The target is a VRR-NUC domain-containing protein from Acinetobacter, possibly a single domain of it. The site is a helix and its neighboring loops and strands, where hydrophobic side chains lie among charged ones. The design is a 78-residue minibinder that approaches with its first and third helices. All structures and outcomes here are computed, and none has been checked by experiment.

Target sequence: MSIRLNSKSRFKLDPFKKPMDQLKSTSKKKRLTPKERAALGLKPSEDDIQIQAIEECQYLKYMGIRVSEIIRHIPNGGLRSKSEAARLKRMGVKAGTPDLLIPVGKHGFIALWIECKTEDGDFLDSQIEQIPLLQKLGNKVVVCRSVADVINTIKSYLEI

Starting binder: QIDFLFYIESEVLSELRKHPSPSDIAYFRSLMNSVKRRLDEADSSSSSSSERGRRRRRRERRLFRYFAEEFDELLAEQ

Computed backbone of the complex, before any changes:
């Protein structure tokens, strides 16, 4: 702390810093990576699980295709205005749809869907509605609470 | 309990829909009976009456009923 950044002078411009360094305040919104969260002792988020699982899918192959090119995320969440949410609903977005899809028929199922949850994550009413519907329609739907769960589920389903 | 219900659907009920057999039917029935006993025990416990806990138990019963009805429909088709 050679610079007193918290003083009432409120950041008198440091004559030894480049002007660009003095303008970096907006970069404080950076999201932590999964590794950074783990280093701080934080439990993995649902996004952490999905991001890491997708990264590991790069090293898996099915019929000569990297699984990272097969699996896709279903973007059901995120911050949205009311008008955008209404528009997406009119376009067929279904709350409760599982996070990840592998559109490969196997074992008598038409596809594999994966719902990612944190260790302590609860289910929403929309998920209680949509997951059984997908299962009745001939899909395999698996709930996973870790990256290992996701990867093991994919390997078992694809037989790889 | 919700995880377990989804697990038994994904591994057992889905197979029964394709290839019902008496041993698989009995196995599924025993699993559902075990889940029902656990749900009934949770209803008897007044010490866990948080709103979050009550909502979770309601979802568990809703899901249990759904799979029990699917199982009954499967048996009626036999």
């Amino acid at each position: 702390m050679s610079i007193r950044l918290n003083s009432k002078s409120r950041f008198k411009l440091d004559p030894f810093k480049k002007p660009m360094d003095q303008l970096k305040s907006t970069s404080k919104k950076k999201r932590l990576t999964p590794k950074e969260r783990a280093a701080l002792g934080l439990k993995p988020s649902e996004d952490d699980i999905q991001i890491q699982a997708i990264e590991e899918c790069q090293y898996l192959k099915y019929m000569g295709i990297r699984v990272s090119e097969i699996i896709r995320h279903i973007p059901n969440g995120g911050l949205r205005s009311k008008s955008e949410a209404a528009r997406l609903k009119r376009m067929g977005v279904k709350a409760g749809t599982p996070d990840l899809l592998i559109p490969v028929g196997k074992h008598g199922f038409i596809a594999l869907w994966i719902e990612c949850k944190t260790e302590d994550g609860d289910f929403l009413d929309s998920q209680i509605e949509q997951i059984p519907l997908l299962q009745k329609l001939g899909n395999k739907v698996v709930v996973c609470r870790s990256v290992a769960d996701v990867i093991n589920t994919i390997k078992s389903y694809l037989e790889i | 309990q919700i995880d377990f219900l989804f697990y038994i659907e994904s591994e057992v009920l889905s197979e029964l829909r394709k290839h019902p057999s008496p041993s698989d039917i009995a196995y599924f029935r025993s699993l559902m009976n075990s889940v029902k006993r656990r749900l009934d025990e949770a209803d008897s416990s007044s010490s866990s009456s948080s709103e979050r806990g009550r909502r979770r138990r309601r979802r568990e019963r809703r899901l249990f009923r759904y799979f029990a009805e699917e199982f009954d429909e499967l048996l009626a088709e036999q």

Residues numbered above 100 belong to the target, and the others to the binder. Each mutant is made from, and compared with, the parent sequence, meaning the best design so far.

The first mutant is S14N/R59H. S14 rests on F109, while R59 pairs with D125, lies against I128 and hydrogen-bonds to the F123 backbone. Predicted binding is stronger, and this becomes the parent sequence. N14 stays on F109, and H59 keeps I128 and hydrogen-bonds to D125. R52 gains a hydrogen bond to the D120 backbone, and F6 one with Q135. A compact polar ring may suit position 59, though neither edit is tested alone.

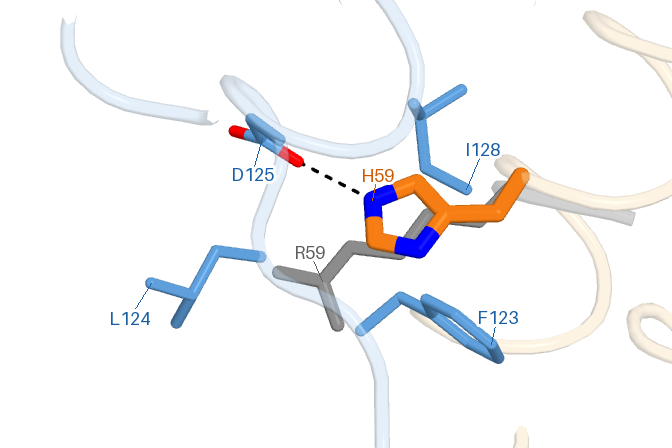
R59H beside F123, L124, D125 and I128, with the old side chain gray, the new one orange and target residues blue. Each close-up shows one of several predicted models, with close polar atoms joined by dashes; some don't hold up in repeat predictions, and the text doesn't count them.

D3N/L13Y alters D3, which forms a salt bridge with R145, and L13, which has no lasting target contact. Predicted binding is much weaker, and the binder cannot be placed reliably. Neutral asparagine cannot replace the charge pair, a plausible cause.

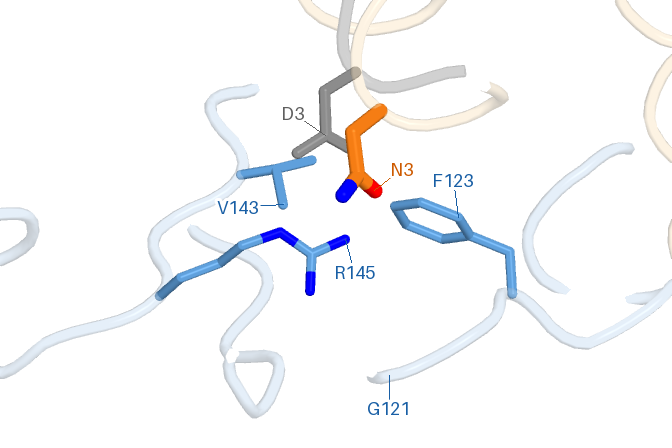
D3N with G121, F123, V143 and R145.

D3N/S10M again changes the partner of R145, along with S10, which grazes F109, Q135, K140 and V141. The mutant is far inferior by the score and has no dependable pose. Besides the lost charge, methionine may be too bulky for the space around the serine.

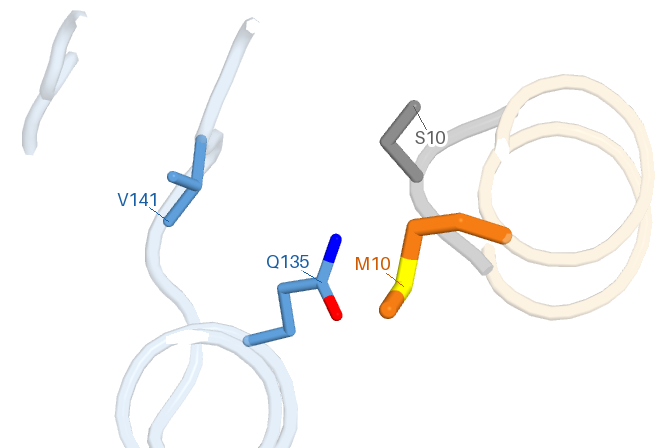
S10M near Q135 and V141, overlaid on the parent pose.

In Y7F/S10M/L13Y, only the lightly touching S10 starts with any steady reach to the target. Predicted binding is much weaker, with the placement uncertain. D3 is intact here, which adds to the suspicion of crowding at position 10.

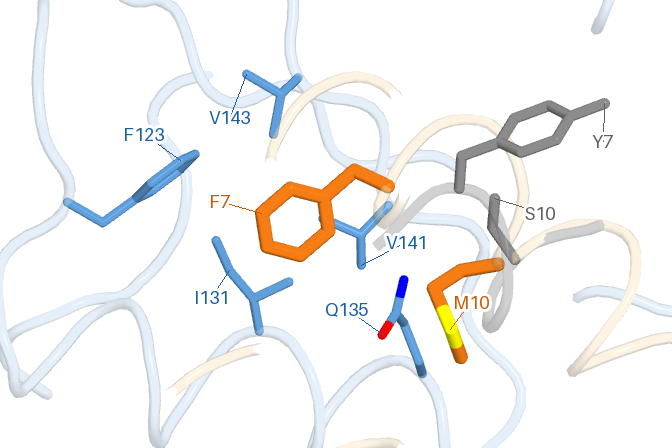
S10M and Y7F with F123, I131, Q135, V141 and V143.

S10M/L13Y makes the same changes at the glancing S10 and the noncontacting L13, but leaves Y7 alone. It too is far inferior by the score, with no reliable pose. Y7F is therefore not needed for the loss, though the other two edits remain entangled.

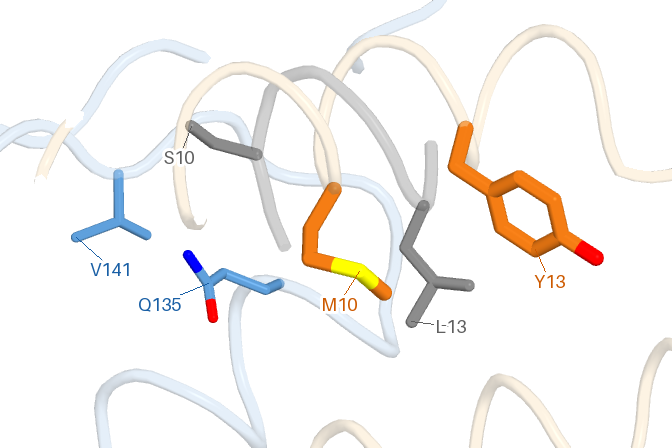
S10M beside Q135 and V141, superposed on the parent pose.

E11Q/F67M/E70M spans both contact helices. E11 pairs with K140, F67 brushes P132 and Q135, and E70 just reaches K136. Predicted binding comes out much weaker, and no clear arrangement emerges. Losing the charge at 11 or the ring at 67 could be responsible.

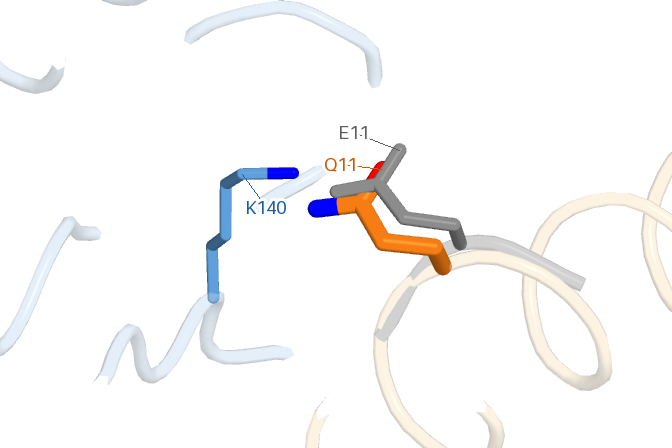
E11Q and K140, shown on the parent pose.

E9L/F67Y/A68S changes E9, which lies against Q135, the lightly engaged F67, and A68, which makes no steady contact. By the score it is far inferior, and its position on the target is unresolved. Leucine may be a poor neighbor for the polar amide of Q135.

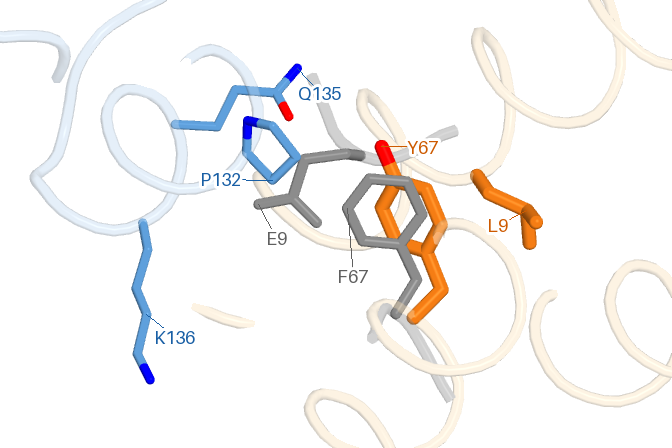
F67Y and E9L near P132, Q135 and K136, overlaid on the parent pose.

R62F/F67M replaces R62, which leans on I128, and F67, at the edge of P132 and Q135. Much weaker binding is predicted, without a trustworthy pose. Arginine may suit position 62 because its chain can cover I128 while its charge stays near acidic D125 and E129.

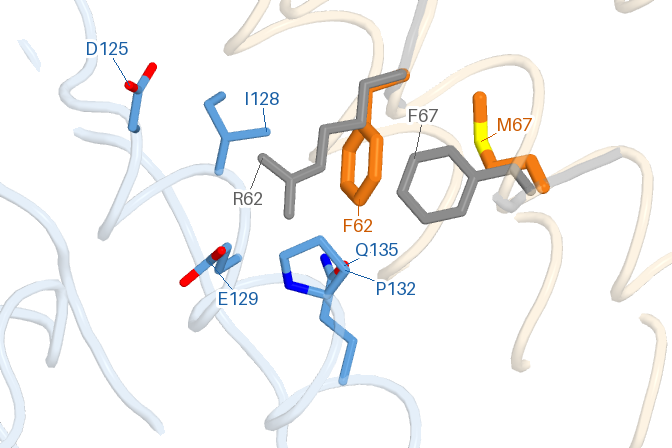
R62F and F67M with D125, I128, E129, P132 and Q135, on the parent pose.

F6N/E70R edits F6, which sits among F123, I128, I131 and P132, and E70, marginally in touch with K136. Predicted binding is far weaker and the docking uncertain. A small amide probably leaves the hydrophobic patch uncovered, and arginine may also repel K136.

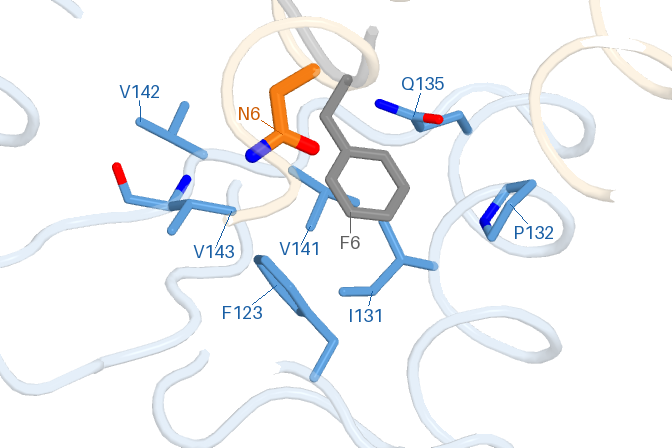
F6N among F123, I131, P132, Q135 and V141 to V143, on the parent pose.

L13Y/Y66L/F67Y combines the noncontacting L13 with Y66, which rests on P132, and F67, which skims P132 and Q135. The mutant is superior by the score and becomes the parent sequence. L66 still covers P132, while Y67 lies against Q135 and hydrogen-bonds to it, as does E9. F6 shifts its contact from P132 to V143, and Y13 stays off the target. The added hydroxyl at 67 is a plausible gain, but L13Y and F67Y both appeared in poorer mutants, so context matters.

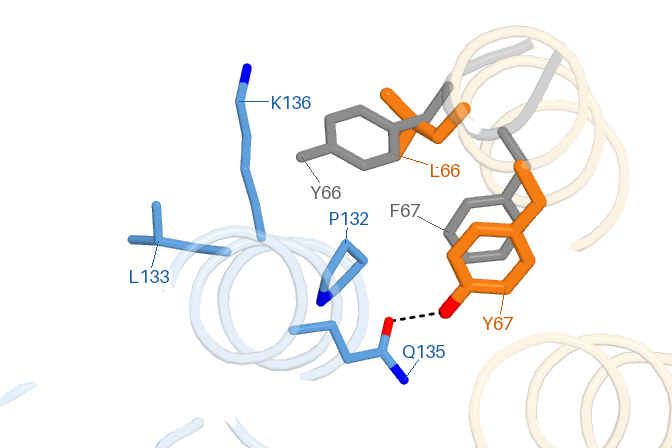
Y66L and F67Y with P132, L133, Q135 and K136.

D3N/K18E/E70M involves D3, paired with R145, K18, barely reaching H107, and E70, now without steady contact. Predicted binding is weaker. The binder shifts, with N3 moving to D122 and F123, E18 pairing with K140, and M70 covering P132, Q135 and K136. These gains apparently do not offset losing the R145 bridge, along with the contacts of I2 with F123 and F6 with V143.

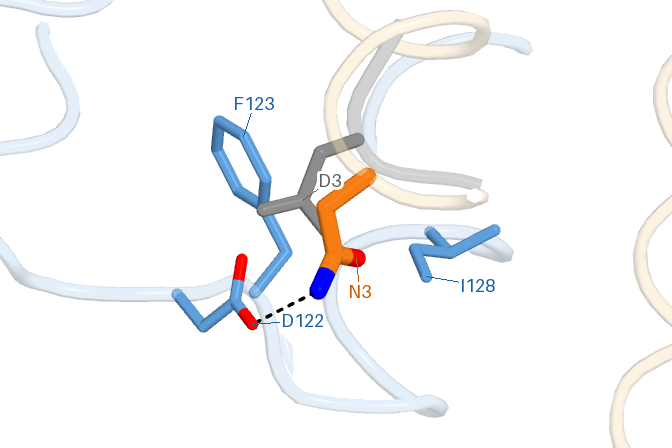
D3N near D122, F123 and I128, with the parent binder laid onto the new pose.

F6Y/L63R/Y67E changes F6 on F123, I131 and V143, L63 on I128, and Y67 at Q135. It proves far inferior by the score, with no settled placement. Each edit adds polarity to a packing side chain, so any could contribute.

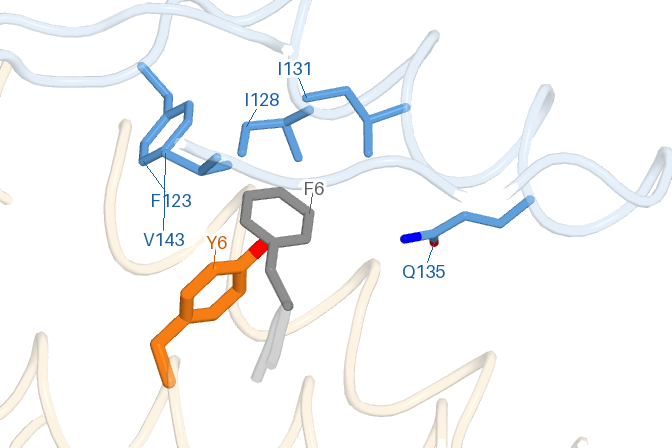
F6Y with F123, I128, I131, Q135 and V143, superposed on the parent pose.

In E9Q/S10G/R56E, the outgoing E9 hydrogen-bonds to Q135, S10 touches K140, and R56 pairs with D122. Predicted binding is about unchanged, and the parent sequence is kept. Q9 still lies on Q135, G10 makes only faint contact, and E56 sits close to the like-charged D122. The pose shifts, bringing I2 onto I128 and F6 onto P132, which may compensate.

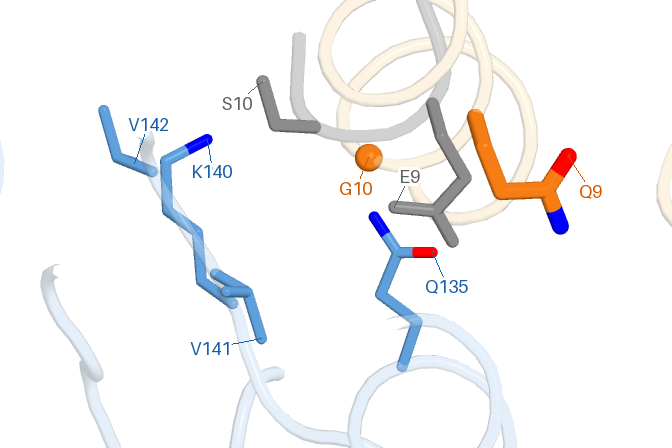
S10G and E9Q with Q135, K140, V141 and V142.

F6W/R52S/R62D alters F6 in the hydrophobic patch, R52 at D120 and D122, and R62 on I128. Predicted binding is much weaker, and the complex is poorly defined. Tryptophan may be too large, while the other edits strip positive charge from a face that meets acidic residues.

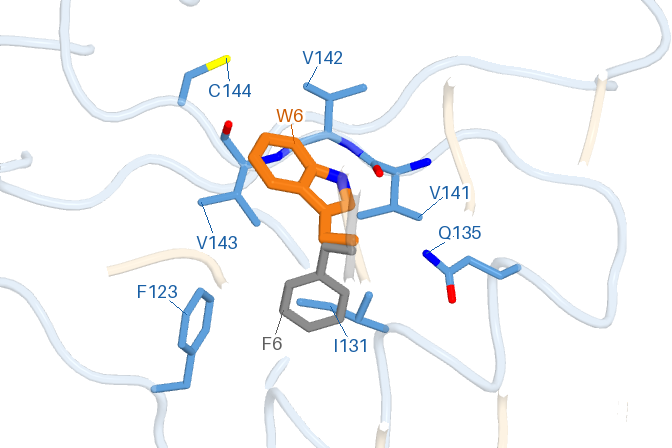
F6W among F123, I131, Q135 and V141 to C144, on the parent pose.

E11S/R52I/Y67F replaces the partners of K140, D122 and Q135, respectively. The result is far inferior by the score, with no convincing pose. None of the new side chains can reproduce the original salt bridge or hydrogen bond, though their shares of the loss are unknown.

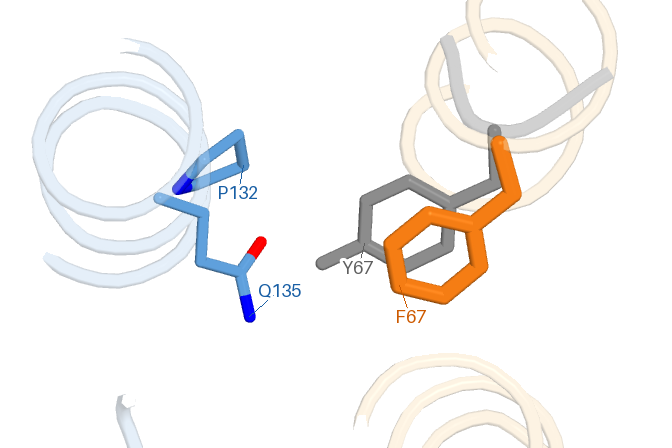
Y67F beside P132 and Q135, overlaid on the parent pose.

K18E/D24K/E70M changes K18, at the fringe of H107, and D24 and E70, neither in steady contact. Stronger binding is predicted, and the mutant becomes the parent sequence. M70 lies against K136, E18 grazes G108, and K24 stays off the target. In a shifted pose, R62 pairs with E129, H59 reaches L124 and Y67 covers P132, while E11 lets go of K140. Methionine may suit the hydrocarbon stem of K136. The contrast with D3N/K18E/E70M suggests that keeping D3 matters, although D24K differs too.

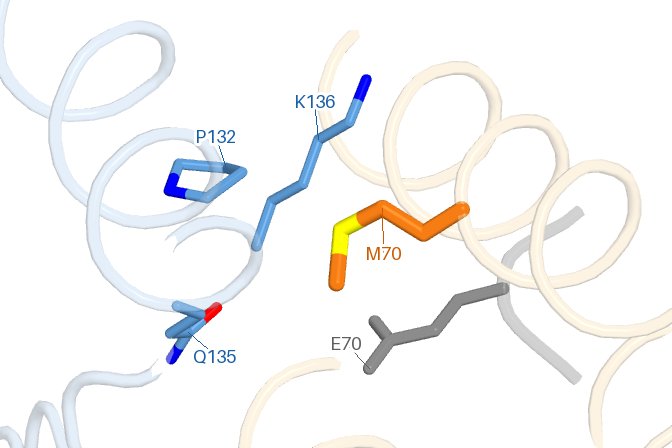
E70M with P132, Q135 and K136.

D3N/S10M/S23E edits D3 at R145, S10 at the margin of K140, and the noncontacting S23. The mutant is inferior by the score. M10 does find room, against I131 and V143, but the binder moves and F6 leaves V143. N3 touches F123 instead of R145, and E23 contacts nothing steadily. The extra packing seems not to repay what is displaced.

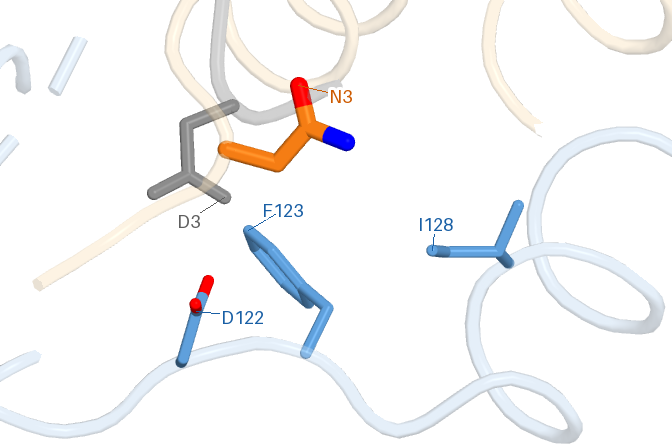
D3N near D122, F123 and I128, with the parent binder superposed on the new pose.

D3N/S49A/R54K changes the partner of R145 and two residues with no lasting target contact. Predicted binding is much weaker. A49 and K54 remain off the target, while N3 hydrogen-bonds to D122 and the F123 backbone. The pose shifts, breaking the contacts of I2 with F123 and F6 with V143. This points most directly to D3N, though indirect effects of the other edits are possible.

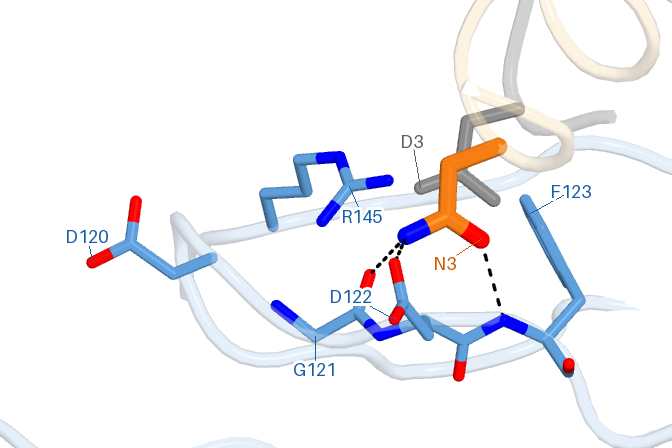
D3N with D120 to F123 and R145, the parent binder laid onto the new pose.

The best design overall carries L13Y/S14N/K18E/D24K/R59H/Y66L/F67Y/E70M. It is far superior to the start by the score, and its interface is modelled with confidence.

Final binder: QIDFLFYIESEVYNELREHPSPSKIAYFRSLMNSVKRRLDEADSSSSSSSERGRRRRRHERRLFRLYAEMFDELLAEQ

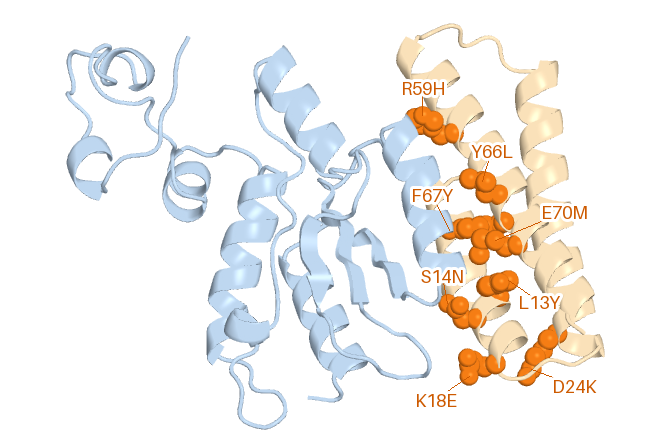
The final complex, with the target pale blue, the binder pale orange and side chains that differ from the start as orange spheres.

For this target, the predictions favor phenylalanine at binder position 6, covering F123, I131 and V143, flanked by I2 on F123 and an aspartate at 3 facing R145. Along the third helix, they favor R52, R58 and R62 opposite D122, D125 and E129, with H59 hydrogen-bonding to D125 and covering I128. R56 also meets D122 but appears more negotiable. Leucines at 63 and 66 suit P132, E9 and Y67 offer hydrogen bonds to Q135, and M70 and E73 meet the stem and charge of K136.

The predictions disfavor mutants that neutralize D3, replace F6, put methionine at 10, or remove R52 or R62. Every mutant carries several edits, so these preferences are inferences, best supported where the same pattern recurs, as it does at position 3.